# Editing a nanobody against a bacterial DUF167 domain-containing protein

Target sequence: MFIKLKVHPGARRDKLLKKAPDAYEIWTKSPPERGLANASALRQLSIALGIDVKKIMLIKGATSPAKIVKIISPEIEK

Starting nanobody, numbered sequentially along the chain: QVQLVESGGGMVQPGGSLRLSCAASGFTFSDYSMSWVRRAPGKGPEWVSTIGILNERPYYADSVKGRFTISRDNAKNTLYLQMNSLKPEDTALYYCARDAVFDIDDDPDIHWGQGTQVTVSS

The two are predicted to dock like this:
């Protein structure tokens, strides 16, 4: 299962909003450098989906606000 | 319109239990993650728990883990928080929110209720 993310680093607050069945917008207080915003965004997504963060793989957009992730769980992929 | 109405708060002694409910309407409840957030007197908001869409496991703040259980009944459009082994520091106004919301704020994109008061006191 593939999910589109738009990530806003350096925000005043952490929050995640579902924008479409396969798309989320995420704000993180974490800064953009050294993968900190990416790590925060993936953690927030794991909480929103109710899955372990290690089941979320960043496929595209490591250095971009627009990202694509893959959910790697046999139950989700069904 | 999205509506969230919390209930089940009250006064209880330390060690007691309460079950909070959040009745949801105006959206497809099963399509969204749901969160509990609380605000203690004189303190900023604190995220309590989120139950996810895929629901392989719920998530909890360290301060409540092992004592609180979040659950949902999608057939009844209702979110629950079972609170056991309550402590005075759990005294707060408890809100439910749609989505993974970690704060209470005035953002118009965040949907949350009016809250239900929990008071843990001798």
């Amino acid at each position: 299962m593939f999910i589109k993310l738009k990530v806003h680093p350096g925000a005043r607050r952490d929050k995640l909003l579902k924008k479409a069945p396969d798309a989320y917008e995420i704000w993180t207080k974490s800064p953009p450098e050294r993968g900190l915003a990416n790590a925060s965004a993936l953690r927030q997504l794991s909480i929103a989906l109710g899955i372990d963060v290690k089941k979320i793989m960043l496929i595209k957009g490591a250095t971009s606000p627009a990202k694509i992730v893959k959910i790697i769980s046999p139950e989700i992929e069904k | 319109q999205v509506q969230l109405v919390e209930s089940g708060g009250g006064m209880v002694q330390p060690g007691g239990s309460l079950r909070l409910s959040c009745a949801a309407s105006g959206f497809t409840f099963s399509d969204y993650s749901m969160s509990w957030v609380r605000r203690a007197p004189g303190k900023g908001p604190e995220w309590v728990s989120t139950i996810g869409i895929l629901n392989e496991r719920p998530y909890y703040a360290d301060s409540v883990k092992g004592r609180f259980t979040i659950s949902r009944d999608n057939a009844k459009n209702t979110l629950y928080l079972q609170m056991n082994s309550l402590k005075p520091e759990d005294t707060a106004l408890y809100y439910c929110a749609r989505d993974a919301v970690f704060d209470i704020d005035d953002d118009p994109d965040i949907h949350w209720g009016q809250g239900t008061q929990v008071t843990v006191s001798s």

All structures and changes in binding described here were computed, and none was measured.

## The contacts around target Leu16 and Ile47

The first mutant combined N55M in CDR2 with A100W in CDR3. Binder Asn55 had made a backbone hydrogen bond with target Leu49, while Ala100 made one with target Leu16 and rested against Leu16 and Ala48. The calculation disfavored the pair. Met55 kept its bond and reached target Ile51 and Ile76, but Trp100 lost its bond and only grazed Leu16. The indole may have been too bulky, although either edit could have been responsible.

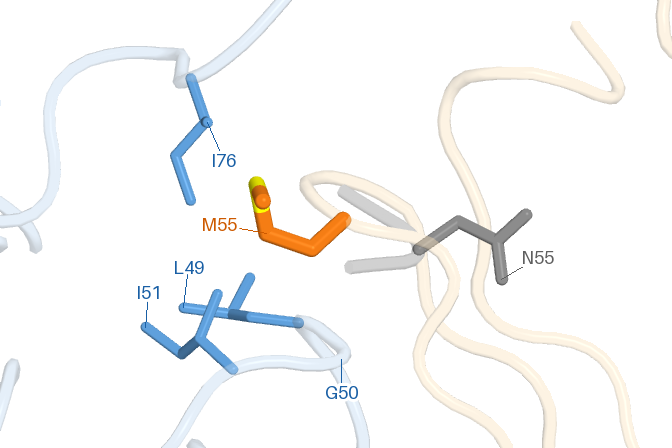
N55M, with the old side chain in gray, the new one in orange, and target Leu49, Gly50, Ile51 and Ile76 in blue. Each close-up shows one of several predicted models, with close polar atoms joined by dashes; the text counts only contacts that most of the models share.

A100L alone replaced the same alanine beside target Leu16 and Ala48. This mutant was expected to be a stronger binder and became the parent. Leu100 kept both the bond and the packing with Leu16, and traded Ala48 for target Gln44 and Ile47, while binder Phe102 gave up Ile47. Leucine probably filled the space between the target's strand and helix without displacing the backbone.

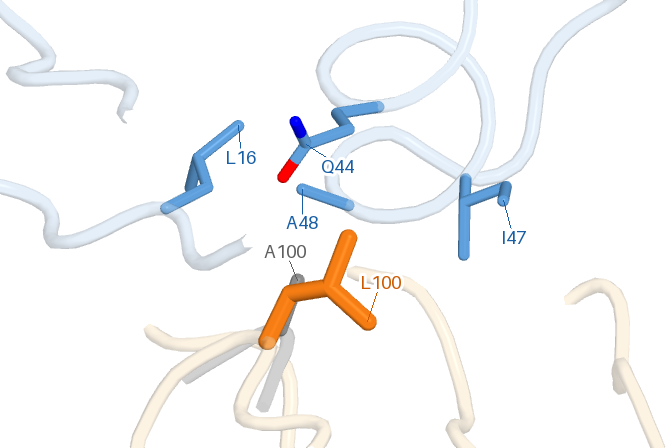
A100L with target Leu16, Gln44, Ile47 and Ala48.

Y32D and Y59R exchanged two binder tyrosines, which lay against target Lys18 and Ile47 respectively, for charged residues. Together they were predicted to be severely damaging. No reliable bound arrangement emerged. Lost aromatic packing was a plausible cause, but the two edits could not be separated.

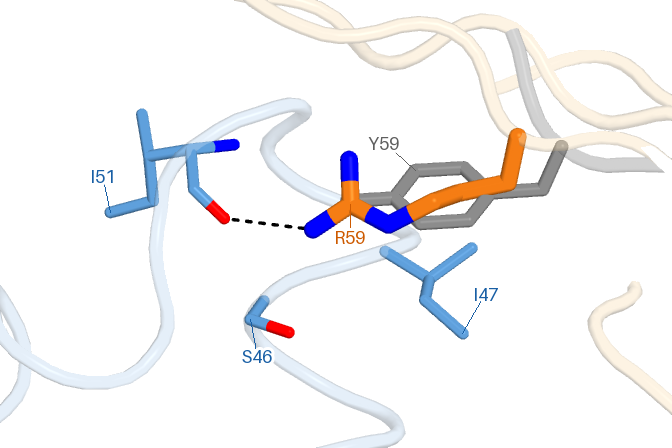
Y59R with target Ser46, Ile47 and Ile51.

## CDR3 along target Lys15 and Leu16

D107F put a phenyl ring where binder Asp107 had formed a salt bridge with target Lys15. By the model, the mutant was far less likely to bind than the parent. Phe107 found no lasting partner, suggesting that a charge pair had been lost with nothing gained in return.

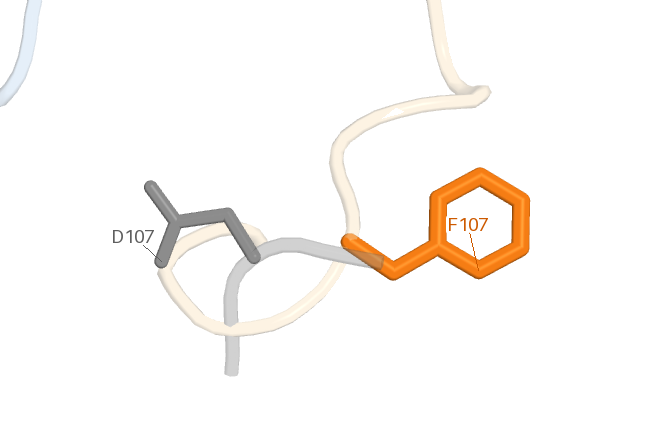
D107F, with the parent laid onto the mutant's pose and no target residue near enough to draw.

L100G removed the binder side chain that touched target Leu16, Gln44 and Ile47. It was strongly disfavored, and the nanobody could not be placed with confidence. Glycine can still form backbone hydrogen bonds, so the likely costs were missing packing and a floppier loop.

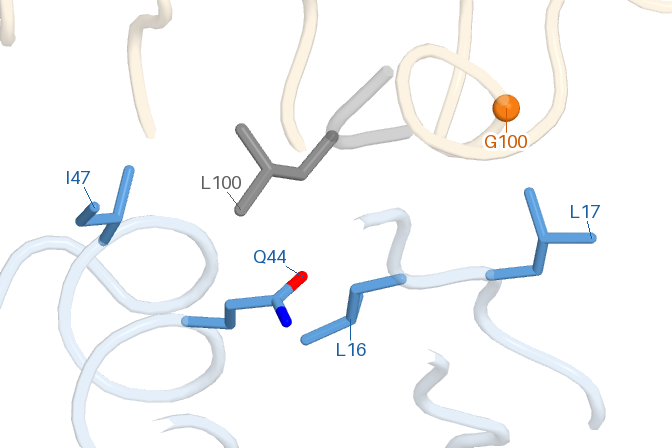
L100G laid onto the parent's pose, with target Leu16, Leu17, Gln44 and Ile47.

With D107Y, the aspartate paired with target Lys15 became a tyrosine. A much weaker binder was expected, and its position on the target was uncertain. A hydroxyl can form hydrogen bonds, but it presumably could not stand in for a negative charge.

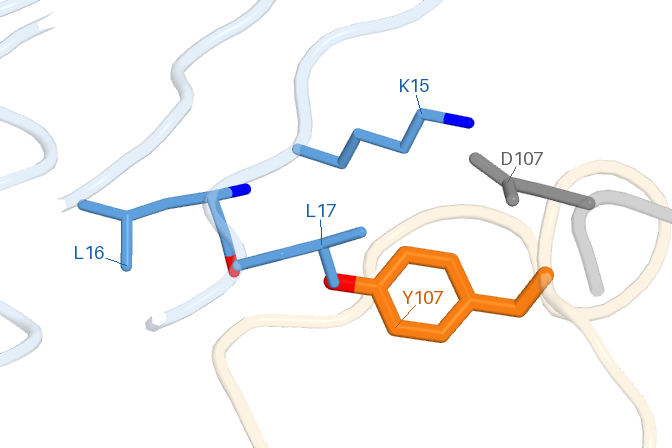
D107Y laid onto the parent's pose, with target Lys15, Leu16 and Leu17.

## CDR2 beside target Leu49

L54R changed a binder leucine that shared a backbone hydrogen bond with target Leu49 and nestled among Leu49, Ile51 and Ile76. The edit was predicted to be very damaging. Arg54 retained the bond but none of the packing, and the salt bridge to target Arg13 shifted from binder Asp105 to Asp107. A charged group was probably a poor match for this nonpolar patch.

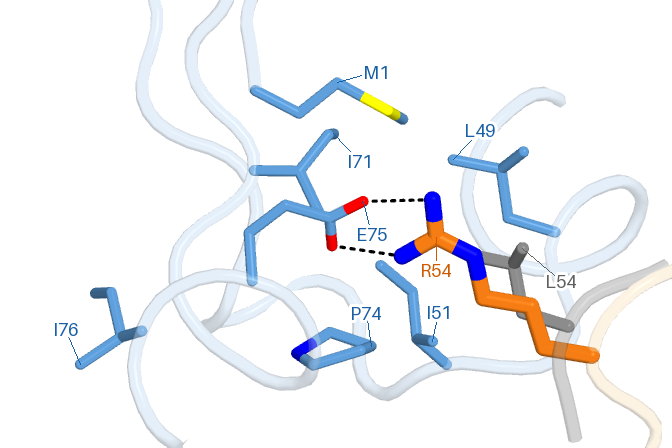
L54R with target Met1, Leu49, Ile51, Ile71, Pro74, Glu75 and Ile76.

## The target's Arg13 to Lys18 stretch and its neighbors

D107L offered target Lys15 an aliphatic side chain in place of its aspartate partner. The calculation heavily disfavored it, and Leu107 made no persistent contact. Since phenylalanine, tyrosine and leucine all fared alike, the missing carboxylate seemed a better explanation than any particular shape.

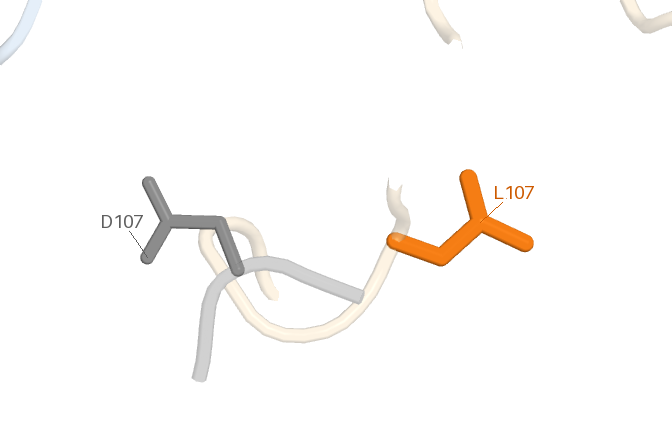
D107L, with the parent superimposed on the mutant's pose and no target residue within drawing distance.

L100E brought a carboxylate to the binder leucine's place among target Leu16, Gln44 and Ile47. Binding became much less likely, by the model, and no dependable complex was obtained. Glutamate is costly to strip of water, which probably counted against it between two nonpolar side chains.

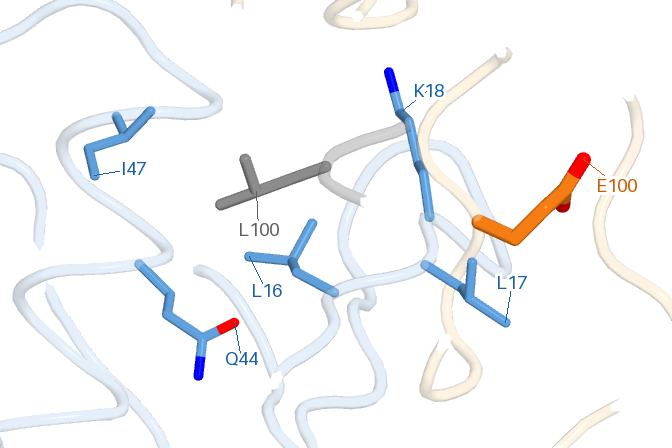
L100E laid onto the parent's pose, with target Leu16, Leu17, Lys18, Gln44 and Ile47.

The next mutant carried I53R and D99E. Binder Ile53 had a backbone hydrogen bond with target Ala48, while Asp99 touched target Leu17 and hydrogen-bonded to the backbone of Lys18. The mutant was expected to bind far more weakly, and its placement was unresolved. The longer glutamate might have misaligned a hydrogen bond, or arginine might have fitted poorly beside the helix.

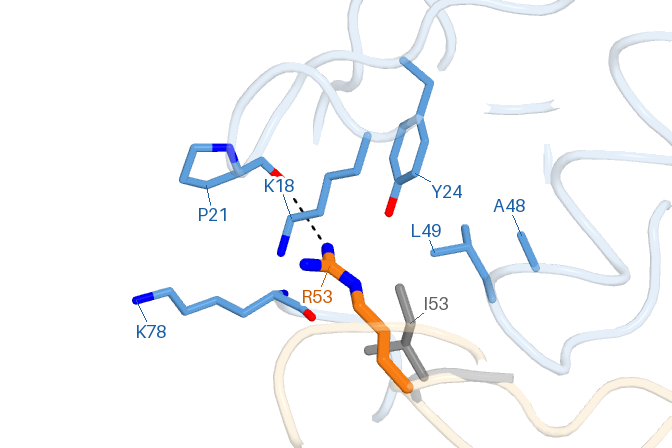
I53R with target Lys18, Pro21, Tyr24, Ala48, Leu49 and Lys78.

F102P replaced the binder ring that leaned on target Asp14. Severe damage was predicted, with no trustworthy structure from which to read contacts. Proline restricts the backbone and lacks an amide hydrogen, so it may have reshaped CDR3 as well as removing a contact.

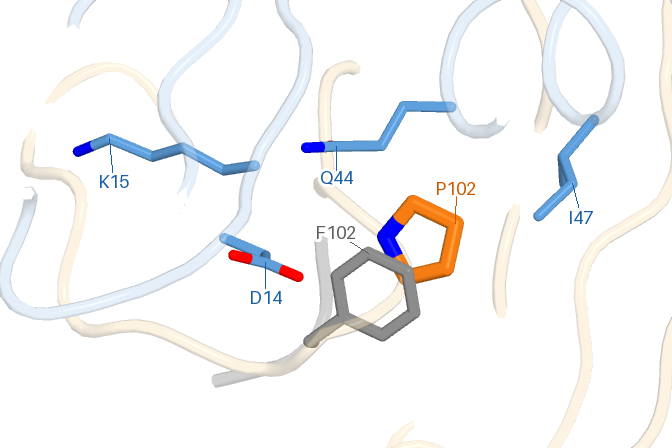
F102P laid onto the parent's pose, with target Asp14, Lys15, Gln44 and Ile47.

L100W and D105Y altered both the binder leucine at target Leu16, Gln44 and Ile47 and an aspartate salt-bridged to target Arg13 and Lys15. The combination was strongly disfavored by the calculation. Trp100 held no steady contact, Tyr105 merely rested against Arg13, and binder Asp99 lost its bond to target Lys18. New packing by binder Phe102 and Ile104 apparently did not make up for these losses.

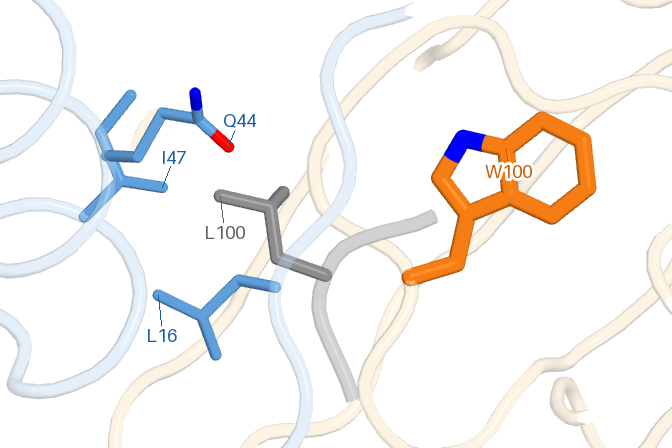
L100W with target Leu16, Gln44 and Ile47.

D99W changed only the binder aspartate that touched target Leu17 and bonded to the Lys18 backbone. The model made this mutant far less likely to bind and gave it no clear docking position. Tryptophan cannot accept hydrogen bonds as a carboxylate does, and its bulk may also have crowded the strand.

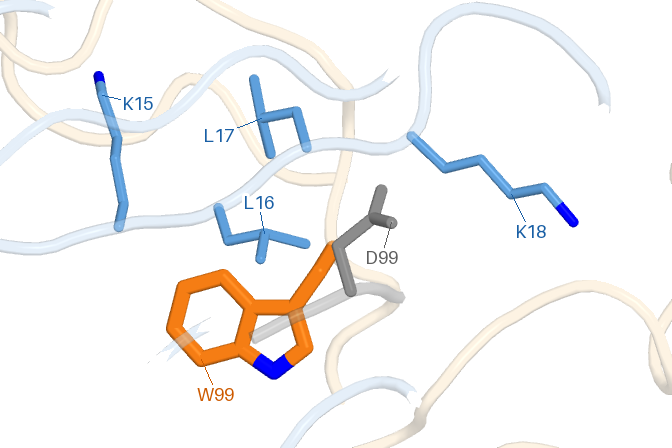
D99W laid onto the parent's pose, with target Lys15, Leu16, Leu17 and Lys18.

R57H was then paired with L100W. Binder Arg57 had lain against target Gly50, and Leu100 against target Leu16, Gln44 and Ile47. The expectation was a much weaker binder. His57 made a backbone hydrogen bond with Gly50, Trp100 touched leucine's former partners plus target Asp14, and new salt bridges appeared elsewhere. However, the bonds from binder positions 99 and 100 to the target backbone were gone. Those bonds may have mattered more than added contacts, although tryptophan was never tested alone at position 100.

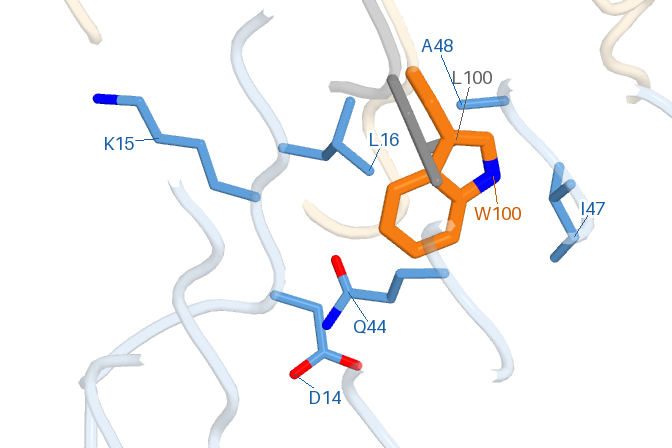
L100W with target Asp14, Lys15, Leu16, Gln44, Ile47 and Ala48.

## The end of the target helix

S33A and L54Y came together. Binder Ser33 sat against target Ala48, and Leu54 against target Leu49, Ile51 and Ile76. The pair was predicted to be advantageous and joined A100L in the parent. Both new residues kept the same partners, including the backbone bond to Leu49, so the contacts did not explain the gain. Alanine may have suited its nonpolar neighbor, or tyrosine may have covered the patch more fully, but neither edit was isolated.

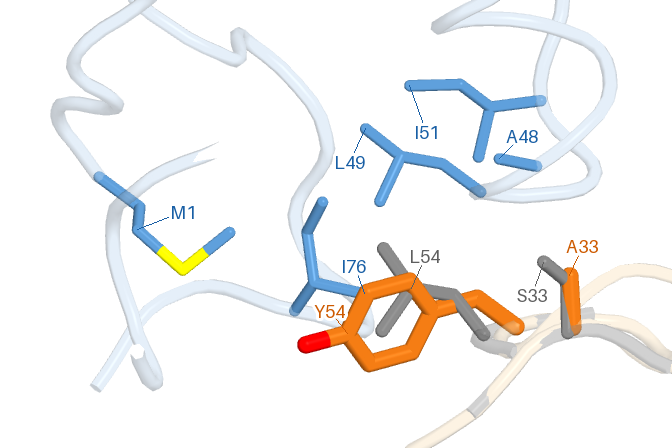
L54Y and S33A with target Met1, Ala48, Leu49, Ile51 and Ile76.

E56N neutralized binder Glu56, which had no consistent target contact in this parent, despite a salt bridge with target Lys55 in the starting design. The calculation favored the edit, and it was carried forward. Asn56 had no lasting partner either, leaving the improvement unexplained by contacts.

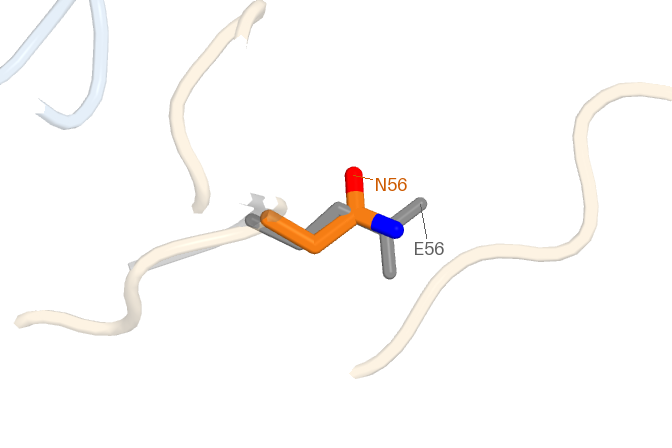
E56N, with no target residue close enough to be shown.

Y54K replaced the binder tyrosine that now lay on target Leu49 and Ile76 and bonded to the Leu49 backbone. The mutant was expected to be a weaker binder, so tyrosine stayed. Lys54 preserved only the backbone bond, as arginine had, again suggesting that this patch preferred an uncharged side chain.

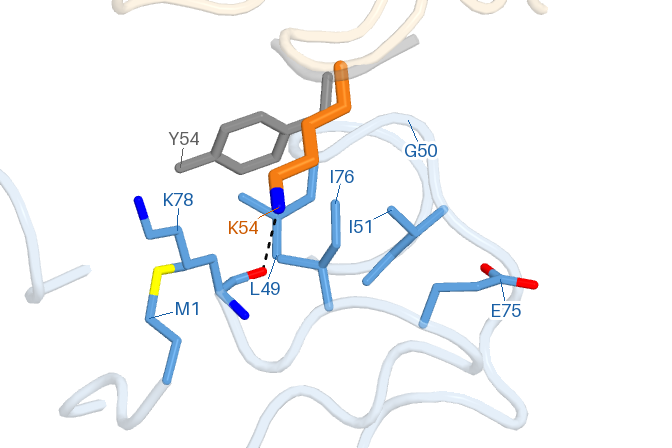
Y54K with target Met1, Leu49, Gly50, Ile51, Glu75, Ile76 and Lys78.

## The interface as a whole

The best design carried S33A, L54Y, E56N and A100L. It was strongly favored over the starting nanobody by the calculation, and its interface was modelled with confidence.

Final sequence: QVQLVESGGGMVQPGGSLRLSCAASGFTFSDYAMSWVRRAPGKGPEWVSTIGIYNNRPYYADSVKGRFTISRDNAKNTLYLQMNSLKPEDTALYYCARDLVFDIDDDPDIHWGQGTQVTVSS

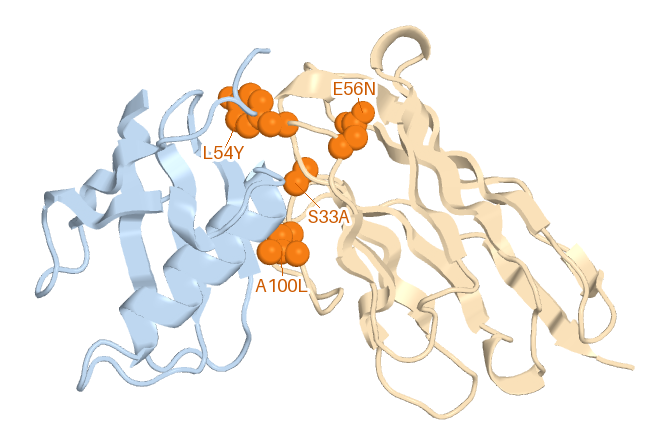
The final complex, with the target in pale blue, the binder in pale orange and the side chains that differ from the start as orange spheres.

The predictions favored a binder that combined hydrogen bonds to the target backbone with well-fitted nonpolar packing. In CDR3, that meant Asp99 bonded to target Lys18, and a medium-sized hydrophobic residue, Leu100, bonded to target Leu16 while reaching the helix. Beyond Phe102, binder aspartates 103, 105, 107 and 109 met target Arg13, Lys15 and Lys19, with the clearest case for a negative charge at 107.

In CDR2, the favored design bonded the backbones of Ile53 and Tyr54 to target Ala48 and Leu49, and either leucine or tyrosine at 54 covered the nearby nonpolar patch. It also kept binder Tyr32 and Tyr59 against target Lys18 and Ile47, although these were only tested together, and it had a small Ala33 and a neutral Asn56.

The predictions argued against positive charge at binder position 54, glycine or glutamate at 100, tryptophan at 99 and probably at 100, proline at 102, and large uncharged residues at 107.